# A nanobody against an NlpC family hydrolase

The target was a cell wall-associated NlpC family hydrolase from Streptosporangiaceae, possibly a single domain of the protein.

Target sequence: MARQKVKARKAVSVAKNQVGDPYRYGATGPGSFDCSGLVQYAWKKAGVKLPRVAASQFARIRNKVSWRNLQPGDLMFFRGLGHVGMYVGKGKMVHSPRTGERVRIDKLGGWRRASFVGAVRPGM

Starting nanobody: QVQLVESGGGLVRTGGSLRLSCAASGSTNPILFAKWYRQAPGLQREWIATIFKDLPNVYASSVEGRFTGSRENEETVYLYLNNLEPEDTAVYYCEVEFDKSEESYWGQGTQVTVSS

Modelled complex:
């Protein structure tokens, strides 16, 4: 439990350091990422191996988390598991959004809450 | 050797129903999830549903409320298509990942044709 929080803080820090890196389909870093590649890279640097694709990440990480119980480092899934980001606290997530965009931090309001599918907590 | 076969497509009138099947053979591991896609001529392939072993299913907004997935057993997943409309005409594919492997497997597809 305390060990998981240390790993989650590391994963958040790594993911935030990628802000500004371009989205690239199939990329797992460094320097460019697709959505699931970014979170995979960040958690790998924290010592936790994640599955490669978003649907597999959601299916295989057993500790499911509700919107209400999100903690920094949790993976959030959207749009039918077509998108994944990492919660960083204070109603924000870091993610690599889509082709033509770059890794960024976004607020979790509006359409993101409406398209939210679920969340998981790695490192347990 | 793992093989996937989609079946259950056919010709149906507007408002009709079909049941699609995605059946795996050659694996001893259960299906962890099956993703359903469709592709109409000249269009890009569209994700429409994901059917999980032990999680709630997820649907694209274009089909939610009309299409329902279920797991028949460890090797077979169904997709029930209700209230079909001409724009649902497409080849339907499933992509499967098994419990103890991250490899994806695809079938050859099954044609659904919805007539006015």
């Amino acid at each position: 439990m305390a060990r998981q929080k240390v790993k989650a803080r590391k994963a958040v820090s790594v993911a935030k350091n990628q802000v500004g890196d371009p989205y690239r389909y199939g990329a797992t870093g460094p320097g460019s990422f697709d959505c699931s590649g970014l979170v995979q890279y960040a958690w790998k640097k924290a010592g936790v191996k994640l599955p490669r694709v978003a649907a597999s990440q959601f299916a295989r990480i057993r500790n499911k988390v509700s919107w209400r119980n999100l903690q920094p480092g949790d993976l959030m899934f959207f749009r039918g598991l077509g998108h994944v980001g990492m919660y960083v606290g204070k109603g924000k997530m870091v993610h690599s959004p889509r082709t033509g965009e770059r890794v960024r931090i976004d607020k979790l309001g509006g359409w993101r809450r409406a398209s939210f599918v679920g969340a998981v907590r790695p490192g347990m | 050797q793992v093989q996937l076969v989609e079946s259950g497509g056919g010709l149906v009138r507007t408002g009709g129903s079909l049941r699609l099947s995605c059946a795996a053979s050659g694996s001893t591991n259960p299906i962890l999830f099956a993703k359903w896609y469709r592709q109409a001529p000249g269009l890009q392939r569209e994700w429409i549903a994901t059917i999980f072993k032990d999680l709630p299913n997820v649907y694209a907004s274009s089909v939610e409320g009309r299409f329902t997935g279920s797991r028949e057993n460890e090797e077979t997943v169904y997709l029930y298509l209700n209230n079909l409309e001409p724009e649902d005409t497409a080849v339907y594919y499933c992509e499967v990942e098994f419990d103890k492997s991250e490899e994806s497997y695809w079938g050859q597809g099954t044609q659904v044709t919805v007539s006015s």

The site combined a helix carrying the target's Ala55, Ser56, Phe58, Ala59 and Arg60 with nearby loops and strands, including Gly80, Leu81 and Val117. Numbering here runs sequentially along each chain and follows no antibody scheme.

The structures were computed, so every effect on binding is a prediction, not a measurement. Each trial mutated the nanobody and was compared with the parent sequence, the best design up to that point.

## Trial 1: Ile32 and Gln54

We begin in CDR1 and CDR2, with isoleucine in place of Leu32 and glutamine in place of Asp54. The leucine had rested on the target's Ala59 and Arg60, while the aspartate had no stable contact. When these mutations went in, predicted affinity fell. No reliable pose emerged, and either change could have been responsible.

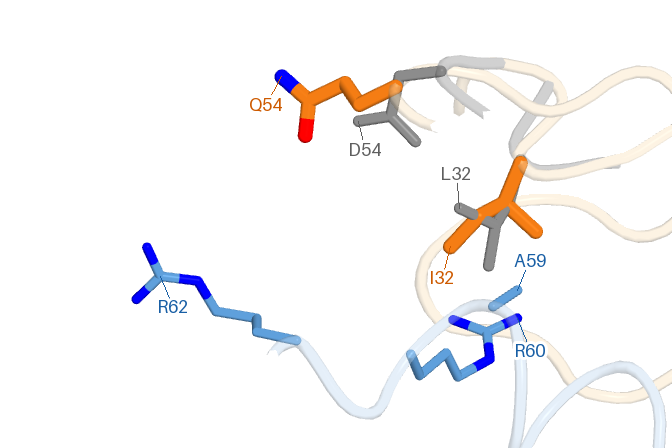
Ile32 and Gln54 near the target's Ala59, Arg60 and Arg62, with old side chains gray, new ones orange and target residues blue. Throughout, dashed lines are the polar contacts of just the one model drawn; a bond that most other predictions lack is treated as absent in the text.

## Trial 2: Asp32, Thr97 and Thr98

Next came aspartate in place of Leu32 and threonine in place of both Glu97 and Phe98. Besides Leu32's packing, this involved CDR3: Glu97 had hydrogen-bonded to the target's Ser56 and formed a salt bridge with Arg60, which Phe98's backbone also bound. Against the parent sequence, modelled binding was judged worse. The placement became uncertain, perhaps because threonine could not replace the salt bridge, though no mutation was isolated.

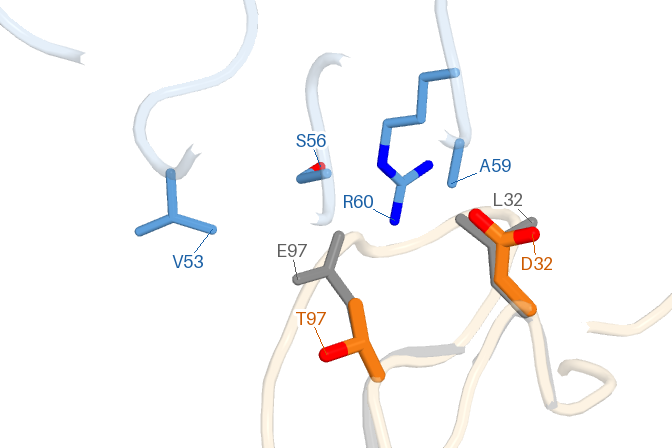
Asp32 and Thr97, overlaid on the parent pose, beside the target's Ser56, Ala59 and Arg60.

## Trial 3: Thr33, Met52 and Tyr97

This variant had threonine in place of Phe33, methionine in place of Phe52 and tyrosine in place of Glu97. Phe33 had lain against the target's Ala55 and Ser56, Phe52 against Phe58, Ala59 and Leu81, and Glu97 against Ser56 and Arg60. Following these mutations, the nanobody was predicted to bind more weakly. It found no convincing pose, plausibly because aromatic packing and a charge pair went together.

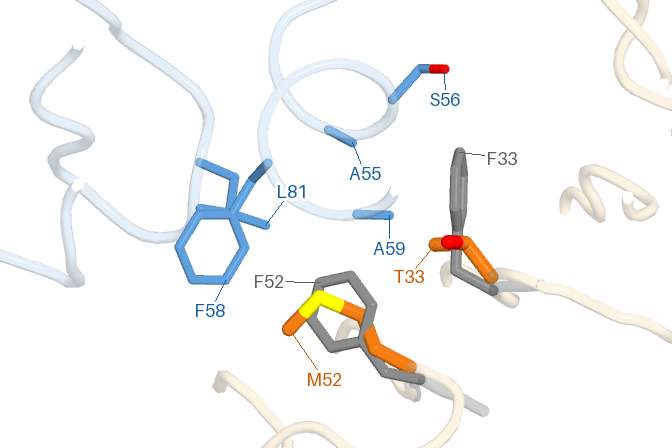
Thr33 and Met52, superimposed on the parent pose, near the target's Ala55, Phe58 and Leu81.

## Trial 4: Ala35

Lys35 had only grazed the target's Ala55. With alanine in place of Lys35, computed affinity dropped. The model could not position the variant reliably, which so slight a contact does not explain.

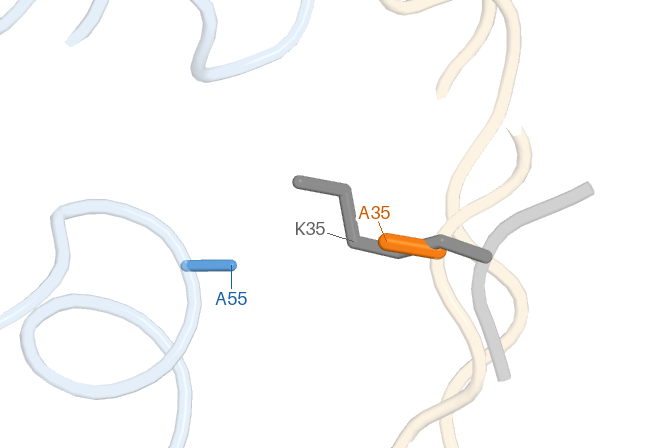
Ala35 near the target's Ala55.

## Trial 5: Arg97, Gln101 and Asp102

CDR3 received arginine in place of Glu97, glutamine in place of Ser101 and aspartate in place of Glu102. Glu97 and Ser101's backbone had both held the target's Arg60, while Glu102 had touched Pro51 and hydrogen-bonded to Arg52's backbone. The variant's predicted binding was judged poorer than the parent's. Its pose was unresolved. Arginine facing Arg60 would invite repulsion, although the other mutations may have contributed.

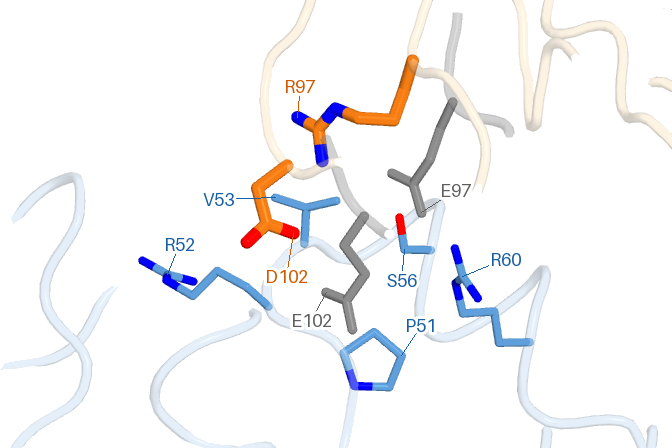
Arg97 and Asp102 with the target's Pro51, Arg52, Ser56 and Arg60.

## Trial 6: His97, Gln99 and Trp100

The same loop then took histidine in place of Glu97, glutamine in place of Asp99 and tryptophan in place of Lys100. All had met the target's Arg60: Glu97 by charge, Asp99 through its backbone and Lys100 only faintly. Afterward, the nanobody was expected to bind less strongly. No dependable pose remained. Lost negative charge was a possible cause, as was the added bulk.

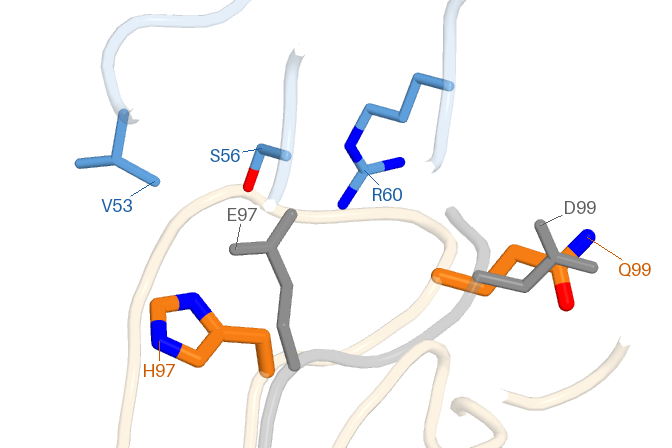
His97 and Gln99 beside the target's Val53, Ser56 and Arg60.

## Trial 7: Ile33

Phe33's ring had covered the target's Ala55 and Ser56. When isoleucine went in place of Phe33, predicted affinity declined. The complex was poorly defined, suggesting that greasiness alone was insufficient and that a broad, flat ring suited these small residues.

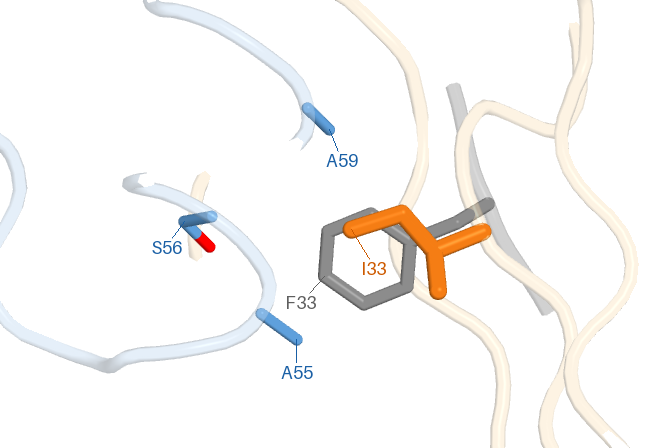
Ile33 facing the target's Ala55, Ser56 and Ala59.

## Trial 8: Ala32 and Ser50

Here we had alanine in place of Leu32 and serine in place of Thr50. Leu32 had contacted the target's Ala59 and Arg60, and Thr50 had brushed Gly80. Compared with the parent sequence, modelled binding was judged worse. The docking was doubtful. Both side chains shrank, so lost packing at either could have mattered.

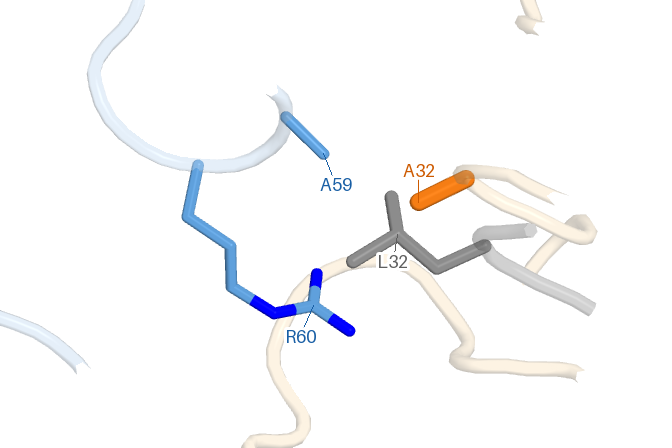
Ala32 beside the target's Ala59 and Arg60.

## Trial 9: Tyr32

Tyrosine in place of Leu32 changed only the side chain resting on the target's Ala59 and Arg60. Following this mutation, the nanobody was predicted to bind more weakly. No trustworthy pose appeared. With smaller, charged and differently branched replacements also losing in combinations, the spot seemed to favor leucine's shape. The starting design remained the parent sequence.

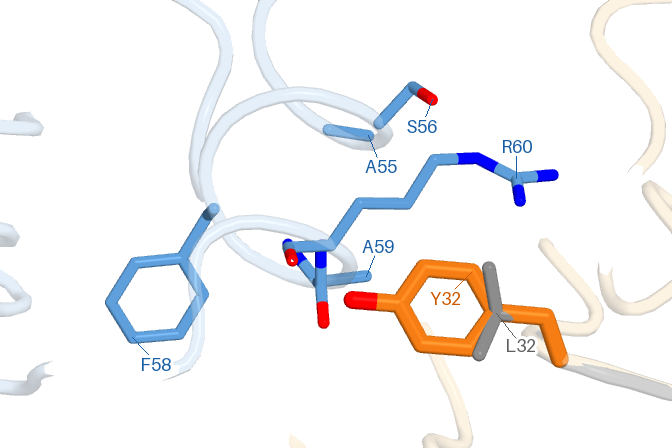
Tyr32, laid onto the parent pose, near the target's Phe58, Ala59 and Arg60.

## Trial 10: Met99

Asp99 had hydrogen-bonded to the target's Arg60 through its backbone. With methionine in place of Asp99, predicted affinity rose. The bond persisted, as a main-chain interaction can when the side chain changes, so the contacts did not explain the gain. This variant became the parent sequence.

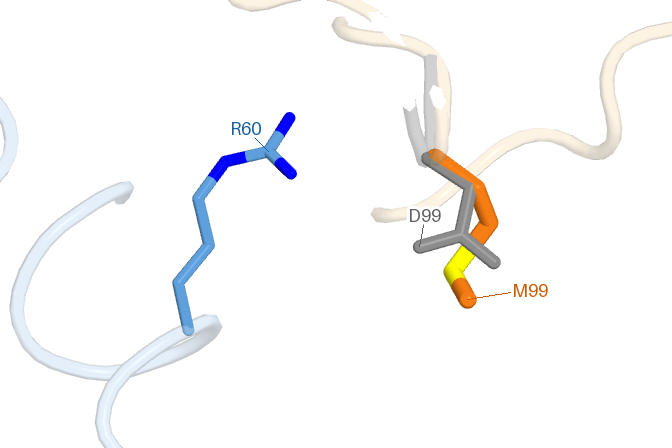
Met99 next to the target's Arg60.

## Trial 11: Ile97

Isoleucine in place of Glu97 altered just the partner of the target's Ser56 and Arg60. Against the new parent, computed binding was judged far worse, and no credible pose was found. Isoleucine offered neither charge nor a side-chain hydrogen bond. Every replacement here had removed the carboxylate and lost, but this one isolated the position, pointing to glutamate as an anchor.

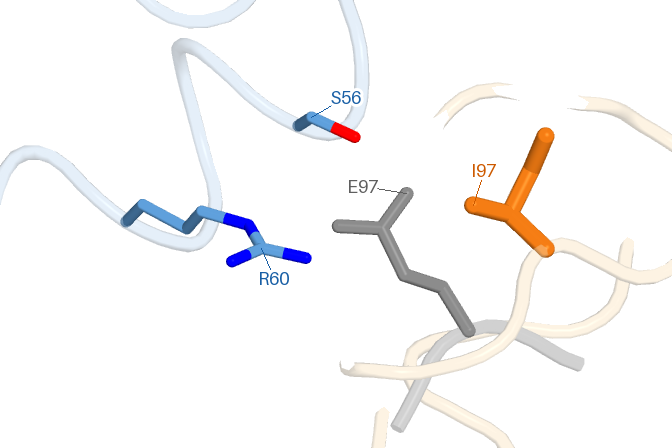
Ile97 opposite the target's Ser56 and Arg60.

## Trial 12: Leu52

Phe52 had nestled among the target's Phe58, Ala59 and Leu81. With leucine in place of Phe52, the nanobody was expected to bind more weakly. Leucine still reached Phe58 and Leu81 but missed Ala59, so it probably covered this hydrophobic patch less completely. The parent sequence stood.

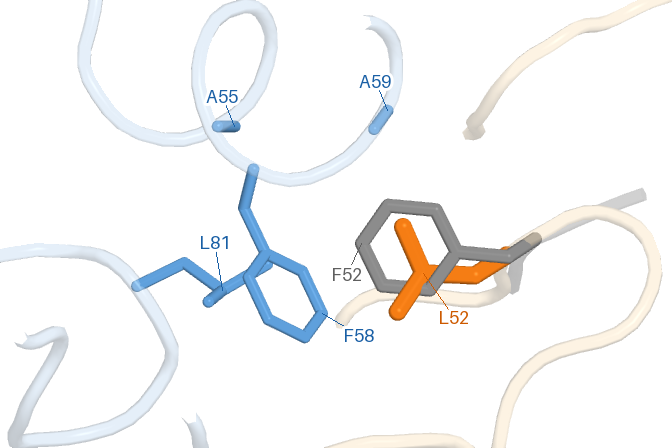
Leu52 among the target's Phe58, Ala59 and Leu81.

## Trial 13: Val50 and Ile58

CDR2 next took valine in place of Thr50 and isoleucine in place of Val58. In this parent, Thr50 had no lasting contact, while Val58 touched the target's Gly80 and Val117. When both went in, predicted affinity increased.

Val50 now met the target's Leu81, and Ile58 lay against Leu81 and Val117. The nanobody's Lys35 gained a hydrogen bond to Gly80's backbone, and its framework residue Trp47 packed against Arg79 and hydrogen-bonded to that residue's backbone. The more hydrophobic pair probably seated this target loop better, though neither mutation could be credited alone. Both joined the parent sequence.

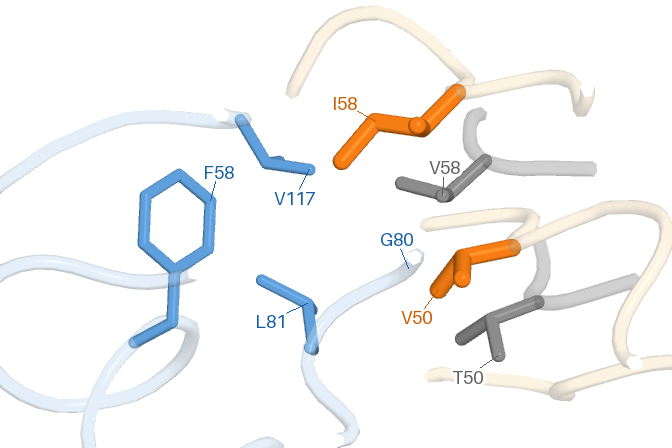
Val50 and Ile58 with the target's Gly80, Leu81 and Val117.

## Trial 14: Ile32, Ile50 and Met55

This trial put isoleucine in place of both Leu32 and Val50, and methionine in place of Leu55. Leu32 had touched the target's Ala59 and Arg60, Val50 its Leu81, and Leu55 its Phe58 and Lys64. The variant's modelled binding was judged much worse than the parent's.

Those contacts survived, with Ile50 also reaching Gly80 and Met55 reaching Ala59, but the nanobody's Trp47 lost its hydrogen bond to Arg79. Crowding may have shifted the fit, though the contacts hardly explained so large a drop.

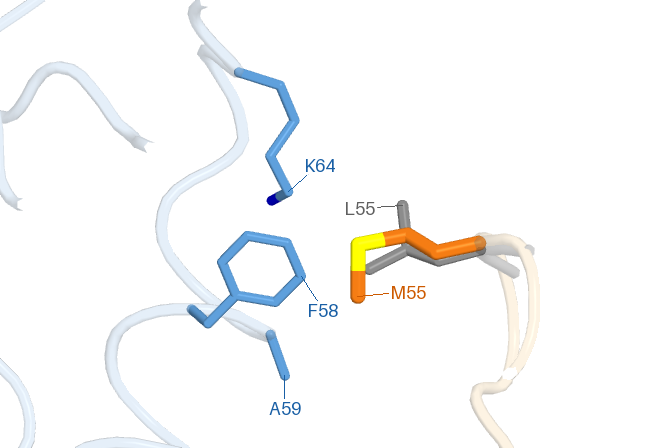
Met55 near the target's Phe58, Ala59 and Lys64.

## Trial 15: Ser30, Tyr33 and Asp99

Now came serine in place of Pro30, tyrosine in place of Phe33 and aspartate in place of Met99, restoring that original residue. Pro30 had no regular partner, Phe33 by now touched the target's Ala55, Ser56 and Ala59, and Met99's backbone bound Arg60. Following these mutations, the nanobody was predicted to bind more strongly.

Ser30 stayed off the interface, Tyr33 retained Ala55 and Ala59 but not Ser56, and Asp99 kept the backbone bond. The contacts gave no clear reason for the gain, but it showed that methionine was dispensable in this combination. All three mutations were carried forward.

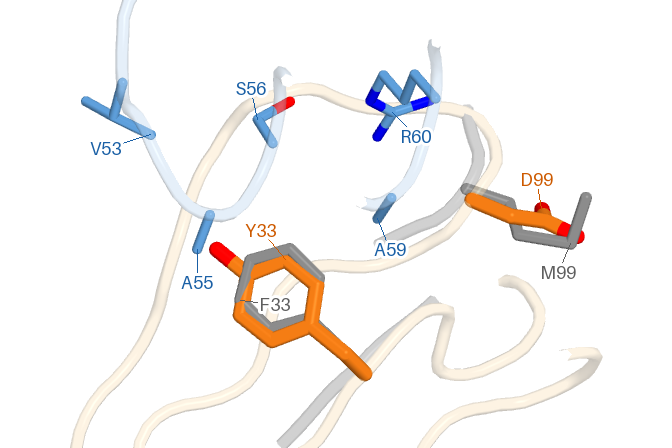
Tyr33 and Asp99 beside the target's Ala55, Ala59 and Arg60.

## Trial 16: Gln33

Tyr33 had lain across the target's Ala55 and Ala59. With glutamine in place of Tyr33, predicted affinity fell sharply, and the pose became unreliable. Glutamine offered polarity without a ring. Like the threonine and isoleucine results, this suggested a need for an aromatic face.

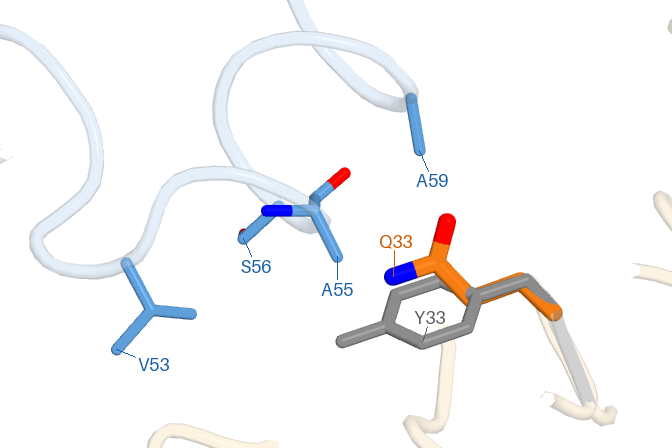
Gln33, overlaid on the parent pose, near the target's Ala55, Ser56 and Ala59.

## The resulting design

The best design came from trial 15 and differed from the start by Ser30, Tyr33, Val50 and Ile58. Its predicted binding was far better than the starting nanobody's, with moderate confidence in the interface.

Final sequence: QVQLVESGGGLVRTGGSLRLSCAASGSTNSILYAKWYRQAPGLQREWIAVIFKDLPNIYASSVEGRFTGSRENEETVYLYLNNLEPEDTAVYYCEVEFDKSEESYWGQGTQVTVSS

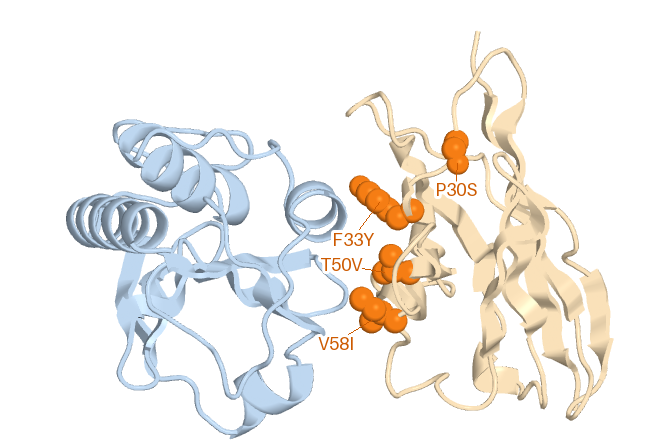
The final complex, with the target pale blue, the nanobody pale orange and side chains differing from the start as orange spheres.

## What the target asked of a binder

The predictions favored a polar grip on the target's Arg60. The nanobody's Glu97 supplied the salt bridge and also bonded to Ser56, while the backbones of residues 98, 99 and 101 added hydrogen bonds to Arg60. Position 99 accepted either aspartate or methionine.

Beside that grip, the models favored well-fitted nonpolar surfaces: leucine at nanobody position 32 against Ala59 and Arg60, an aromatic ring at 33 over Ala55 and Ala59, and phenylalanine at 52 against Phe58, Ala59 and Leu81. Leu55 covered the target's Phe58 and Lys64. Val50 and Ile58 were favored as a pair, although only Ile58's contact with Val117 persisted in the final model. The nanobody's Lys35 and Trp47 held the target loop at Arg79 and Gly80.

The predictions argued against removing Glu97's carboxylate, giving up the rings at 33 or 52, trimming Lys35 to alanine or reshaping Leu32. They also cautioned against enlarging side chains simply to touch more of the target, since extra contacts did not ensure better predicted binding.